Scientist: The target is a DUF192 domain-containing protein from Actinomycetota: MREVRIVNLTRDSVLAEKAAVAETPGSRRRGLLGTDCLETGGGLLILPCRQVHTFGMRYPIDVVFVDESWAVRRVSHNMKPGRLGALVLSSRAVIELPAGRAMDTQTQAGDILDALPVRGRR

The starting design is an 81-residue minibinder: MKFSTDDFSRAVEEAVEEYDLPKGTVDFYIKGNNIYLLIEDDDGEYYLVILSYENGEFEVKGVRKLSKKDAEYYKEIIESQ

Where does it sit?

Colleague: Its first helix lies against the target's Arg50, Gln51, Leu87 and Leu89. Its first strand and adjoining loops pair with the backbone of those leucines and reach the target's Leu84, Arg73 and Arg74. Every structure and binding outcome here comes from a model, not a measurement.

Scientist: The binder's strand residue Phe28 rests on the target's Leu84. Would Phe28Trp compromise the hold?

Colleague: Yes, the predicted hold weakens. No reliable pose emerges, so contacts can't explain why.

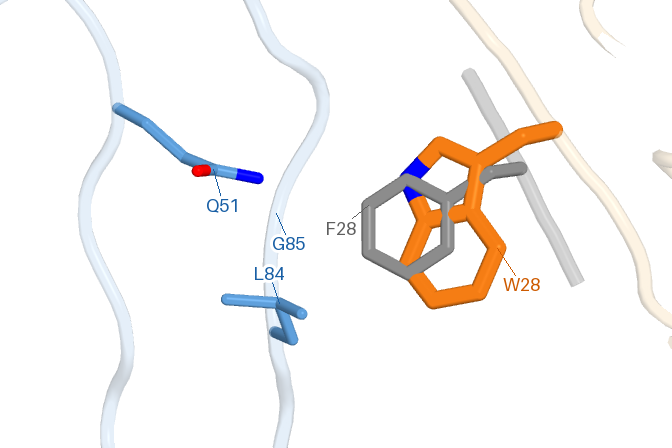
Phe28Trp near the target's Gln51, Leu84 and Gly85, with the old side chain gray, the new one orange and target residues blue. Each close-up shows one of several predicted models, with close polar atoms joined by dashes; a bond that most other predictions lack is treated as absent in the text.

Scientist: Take Phe8Asn, Lys23Leu and Asp27Met. Phe8 lies against the target's Gln51, Lys23 grazes Leu89 and Ser90, and Asp27 forms a salt bridge with Arg74. Which way does affinity move?

Colleague: Downward, in the prediction, and the placement is uncertain. Methionine can't keep that salt bridge, but any of the substitutions could be responsible.

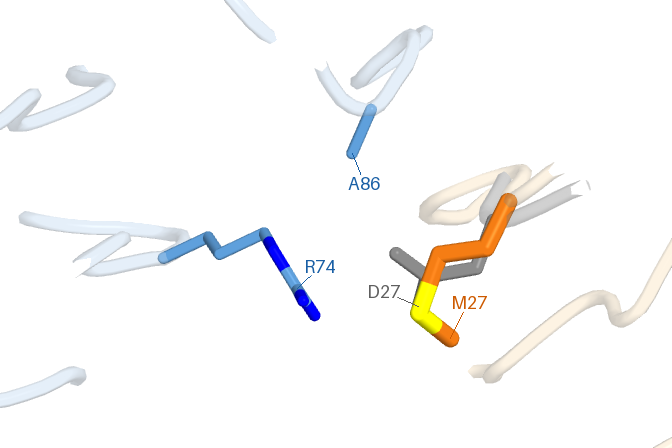
Asp27Met beside the target's Arg74 and Ala86.

Scientist: The helix's Val16 touches the target's Leu89. How would Val16Ile change engagement?

Colleague: It weakens predicted engagement. Isoleucine might crowd the spot, though there is no dependable pose to check.

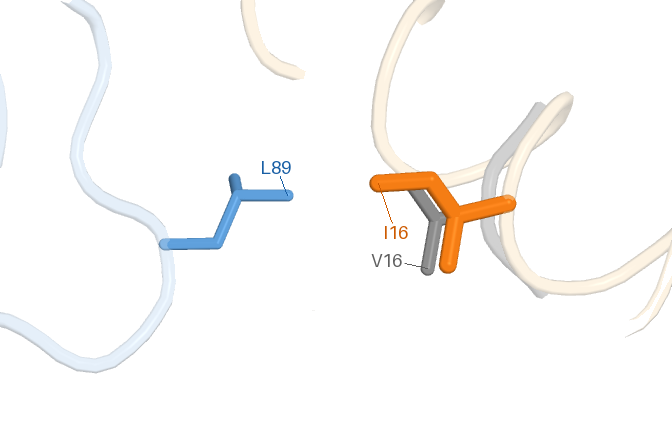
Val16Ile beside the target's Leu89.

Scientist: Do Phe8Thr, Glu13Trp and Phe28Ser cost us anything? The phenylalanines meet the target's Gln51 and Leu84, and the helix's Glu13 forms a salt bridge with Arg50.

Colleague: Yes, modelled binding drops, with no settled pose. Two aromatic rings and a charge go together, so the blame can't be divided.

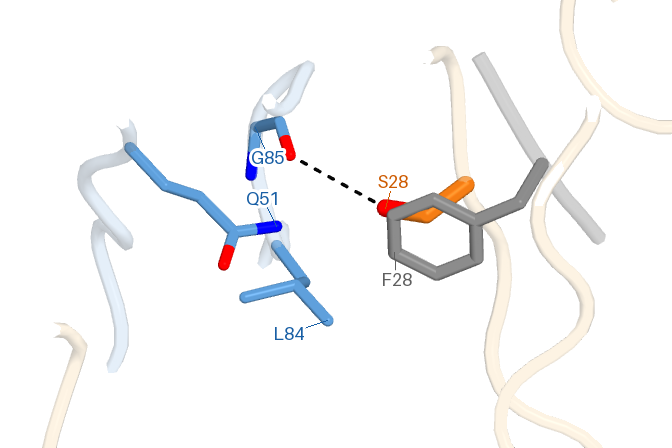
Phe28Ser near the target's Gln51, Leu84 and Gly85.

Scientist: Consider Thr5Ile, Lys31Glu and Asp42Ser. The helix's Thr5 brushes the target's Gln51, His53 and Leu84, the strand's Lys31 has no lasting contact, and the loop's Asp42 pairs with Arg73. Keep or drop?

Colleague: Keep it; predicted binding improves greatly, making this the best design so far. Ile5 packs against the target's His53 and Leu84, while Glu31 and Ser42 make no steady contact. Added hydrophobic packing may help, though no substitution is isolated. The gain comes despite losing the Arg73 salt bridge.

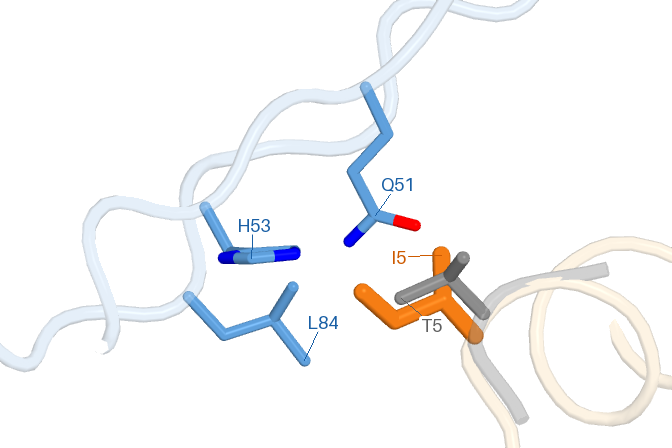
Thr5Ile among the target's Gln51, His53 and Leu84.

Scientist: Does binding survive Phe3Met, Val12Glu and Gly24Glu intact? Phe3 skims the target's Leu84, the helix's Val12 sits on its leucines, and the loop's Gly24 makes a backbone hydrogen bond with Leu89.

Colleague: No, predicted binding falls sharply, without a trustworthy pose. A charge against leucine and the loss of glycine's flexibility are both suspects.

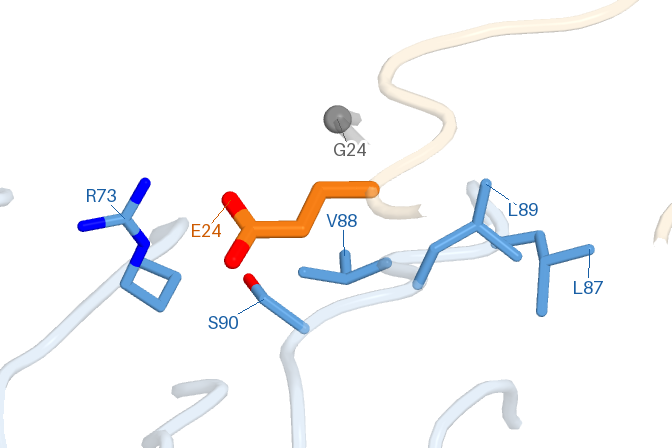
Gly24Glu, overlaid on the earlier design's pose, near the target's Arg73 and Leu87 through Ser90.

Scientist: Ser9, on the helix, touches the target's Leu87. Would Ser9Asn compromise the hold?

Colleague: Unlikely; the modelled hold tightens greatly, so Asn9 joins the best design so far. It keeps the Leu87 contact and hydrogen-bonds to the target's Gln51, probably because its amide reaches farther than serine's hydroxyl. Ile5 no longer packs against His53, nor Glu13 against Arg50, though that salt bridge stays.

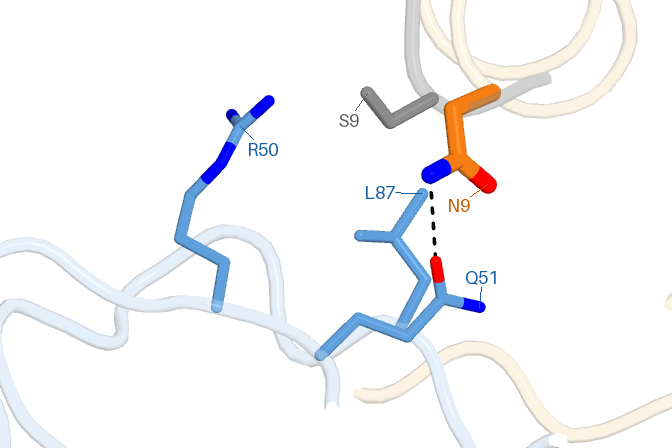
Ser9Asn near the target's Arg50, Gln51 and Leu87.

Scientist: Phe28 still rests on the target's Leu84. Where does affinity go with Phe28Trp in this design?

Colleague: It stays about level in the prediction, so Phe28 remains. Tryptophan covers the target's Leu84, Gly85 and Ala86, but the wider contact brings no clear benefit. Its earlier cost apparently depends on the surrounding design.

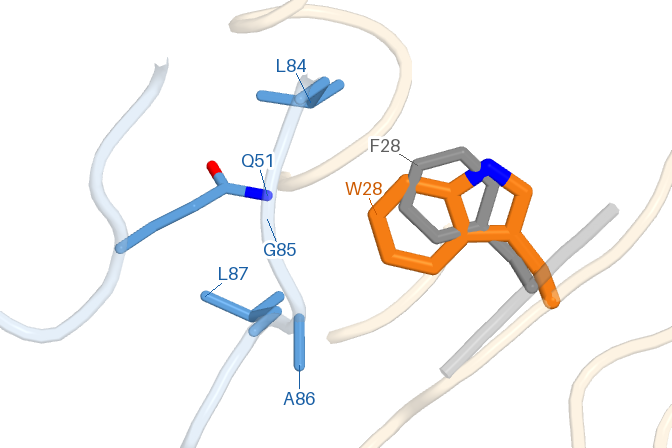
Phe28Trp near the target's Gln51 and Leu84 through Leu87.

Scientist: How would Asp27Glu change engagement, given the strand's salt bridge to the target's Arg74?

Colleague: It greatly weakens predicted engagement. Glu27 keeps the bridge and also packs against Arg74, so the contacts don't explain it. Perhaps the longer side chain pairs less comfortably.

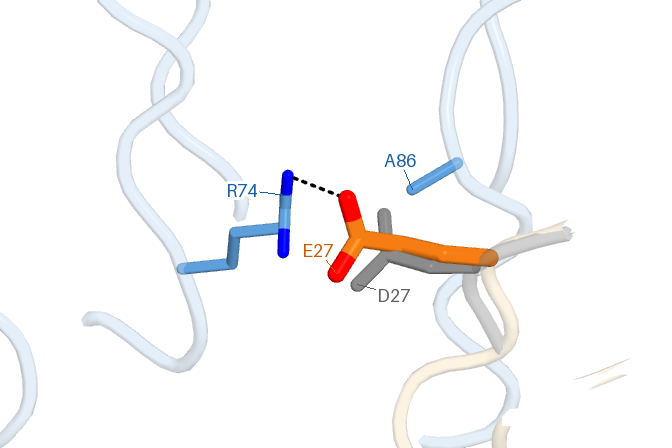
Asp27Glu beside the target's Arg74 and Ala86.

Scientist: Does Gly24Asn alone cost anything? Gly24 has that backbone bond to the target's Leu89.

Colleague: Yes, much of the computed binding strength is lost. Yet the backbone bond persists, and Asn24 adds a hydrogen bond to the target's Arg73. The loop may need a shape that glycine adopts most easily.

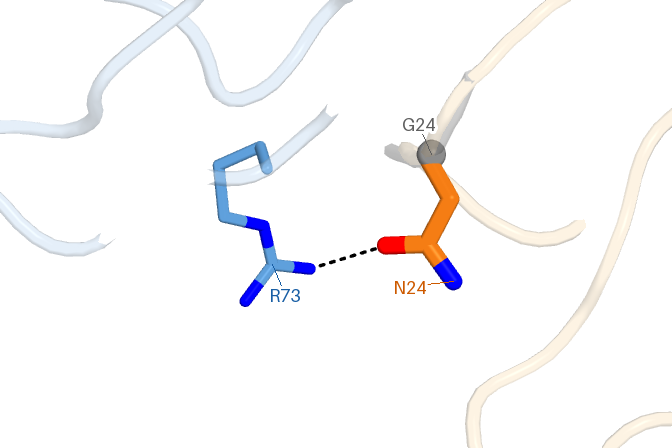
Gly24Asn beside the target's Arg73.

Scientist: Would you keep Val12Lys, Glu13Arg and Val26Pro? Val12 touches the target's Leu87 and Glu13 pairs with Arg50. The strand's Val26 bonds to Leu87's backbone and nestles against Leu87 and Leu89.

Colleague: Drop them; predicted binding suffers badly, with no credible pose. Each could contribute: lysine brings charge to a greasy patch, arginine faces another arginine, and proline lacks the backbone NH used in strand pairing.

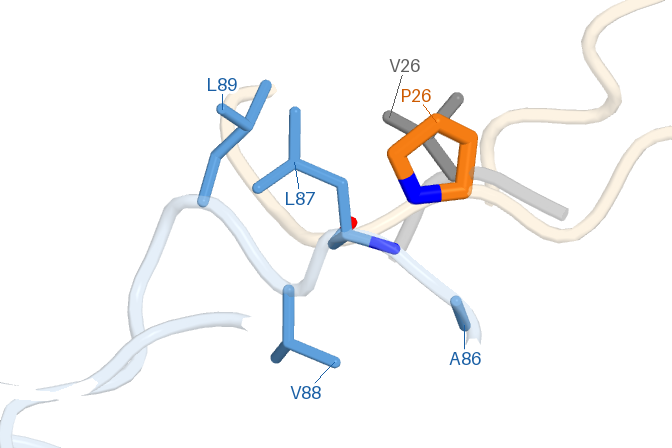
Val26Pro, overlaid on the earlier design's pose, beside the target's Ala86 through Leu89.

Scientist: Does binding survive Asn9Ala, Lys23Arg and Thr25Glu? Asn9 contacts the target's Gln51 and Leu87, Lys23 grazes Leu89 and Ser90, and the strand's Thr25 leans on Arg74.

Colleague: No, it is predicted to weaken severely, and the pose is unresolved. Alanine can't make the Gln51 hydrogen bond, a plausible cause, though the other substitutions may matter too.

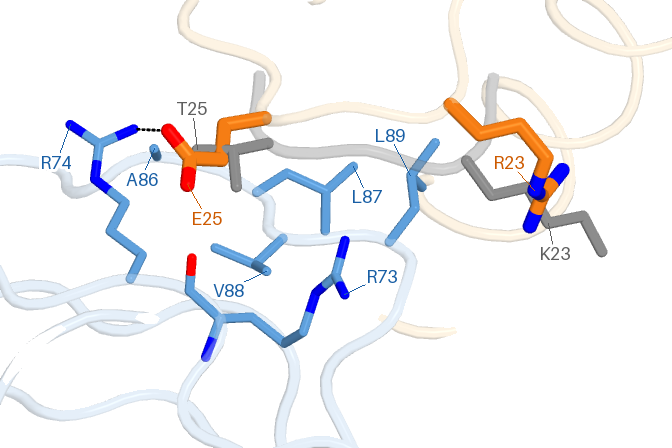
Thr25Glu and Lys23Arg near the target's Arg73, Arg74 and Ala86 through Leu89.

Scientist: Would Glu13Gln, at the salt bridge with the target's Arg50, compromise the hold?

Colleague: Yes, the expected hold loosens. Gln13 still hydrogen-bonds to Arg50. Since the side chains are similar in shape, the charge itself probably helps.

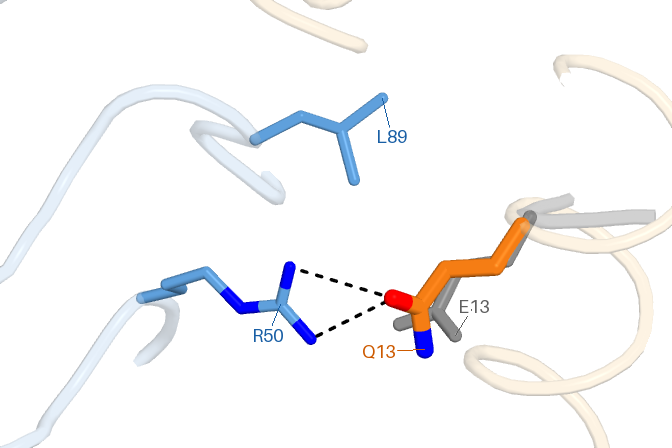
Glu13Gln near the target's Arg50 and Leu89.

Scientist: What about Ile5Thr, Asn9Lys and Tyr29Phe? Ile5 touches the target's Leu84, Asn9 meets Gln51 and Leu87, and the strand's Tyr29 has no lasting contact. Which way does affinity move?

Colleague: Steeply downward, as modelled. Thr5 still touches Leu84 and Phe29 stays out of the interface. Lys9 lies against Gln51 and Leu87 without the hydrogen bond. That loss may contribute, as may the less hydrophobic threonine.

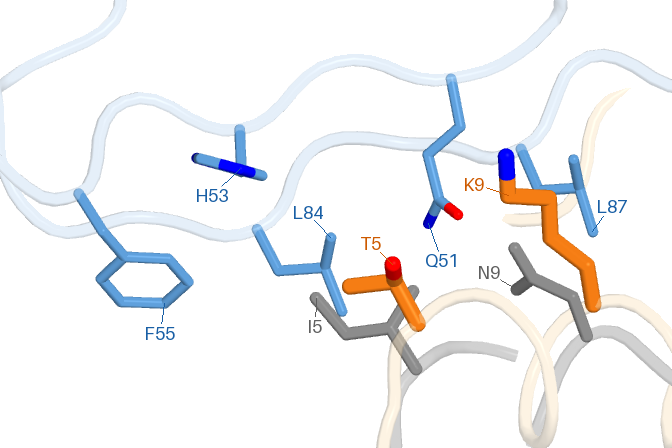
Ile5Thr and Asn9Lys near the target's Gln51, His53, Phe55, Leu84 and Leu87.

Scientist: How would Phe28Thr, at the contact with the target's Leu84, change engagement?

Colleague: Predicted engagement weakens greatly. Thr28 makes no steady contact with the target, suggesting it takes a large side chain to reach Leu84.

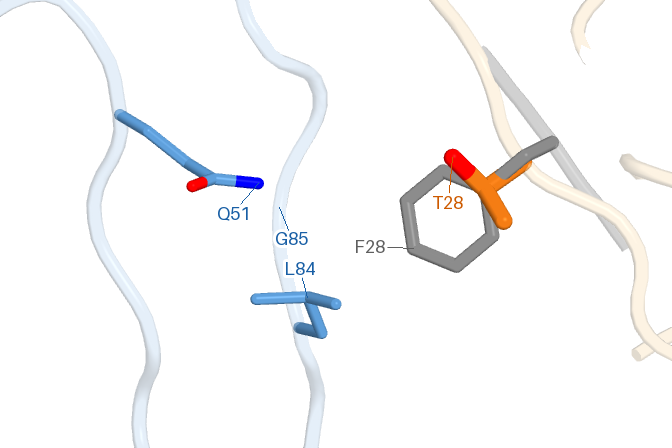
Phe28Thr near the target's Gln51, Leu84 and Gly85.

Scientist: Is there a cost to Val12Phe, Glu13Asp and Ser42His? Val12 sits on the target's Leu87, Glu13 pairs with Arg50, and Ser42 has no regular partner.

Colleague: Yes, a heavy predicted cost, and no convincing pose. Phenylalanine may be too bulky or aspartate too short, but this round can't separate the substitutions.

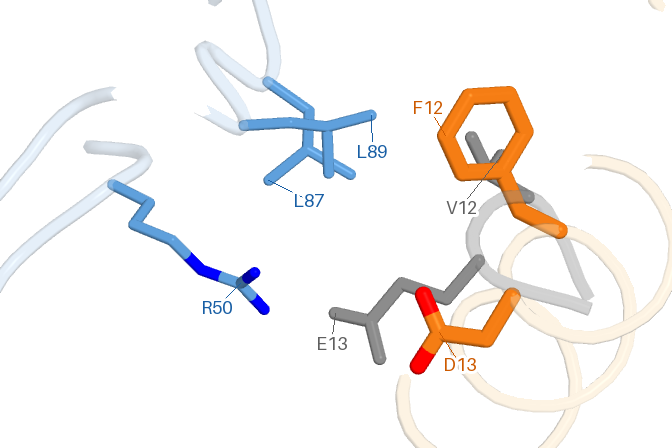
Val12Phe and Glu13Asp, overlaid on the earlier design's pose, near the target's Arg50, Leu87 and Leu89.

Scientist: And Val12Ile alone, at that same contact with the target's Leu87: keep or drop?

Colleague: Keep it; predicted binding improves. Ile12 stays against Leu87, and the binder's Phe8 now packs against the target's Leu84. The extra methyl group may settle the helix more snugly.

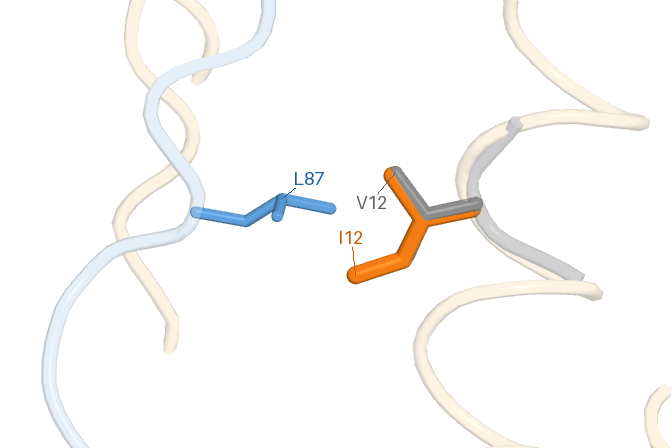
Val12Ile beside the target's Leu87.

Scientist: Which design is best overall?

Colleague: That one, carrying Thr5Ile, Ser9Asn, Val12Ile, Lys31Glu and Asp42Ser. It is predicted to bind far better than the start, with a confidently modelled interface. Its sequence is: MKFSIDDFNRAIEEAVEEYDLPKGTVDFYIEGNNIYLLIEDSDGEYYLVILSYENGEFEVKGVRKLSKKDAEYYKEIIESQ

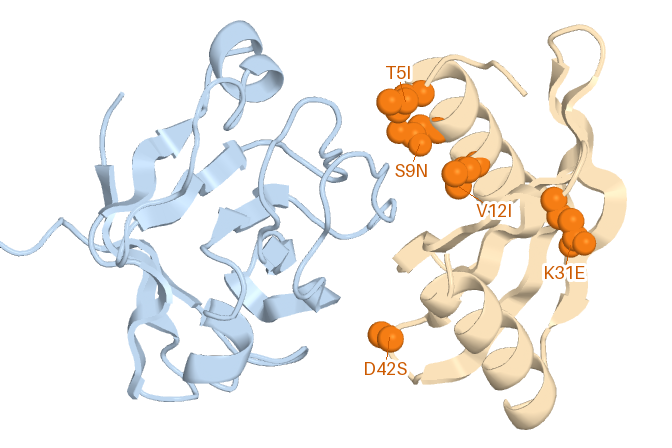
The final complex, with the target pale blue, the binder pale orange and side chains that differ from the start as orange spheres.

Scientist: So what does this target want from a binder?

Colleague: The predictions favor hydrophobic cover for its leucines. The binder's Ile5, Phe8 and an aromatic ring at 28 meet Leu84, Ile12 meets Leu87, and Val26 meets Leu87 and Leu89. Gly24 and Val26 provide the backbone pairing, with Lys23 resting on Leu89 and Thr25 on Arg74.

Around that, they favor specific polar partners: Asn9 for the target's Gln51, Glu13 for Arg50 and Asp27 for Arg74. A salt bridge to Arg73 appears dispensable.

They argue against a small residue at binder position 28, replacing Gly24, lengthening Asp27 or neutralizing Glu13, and against isoleucine at 16 in the starting design. Charged or aromatic residues at 12 and proline at 26 look risky, though they appear only alongside other substitutions. Added contacts alone don't ensure stronger predicted binding, so each side chain should suit its spot in length and charge.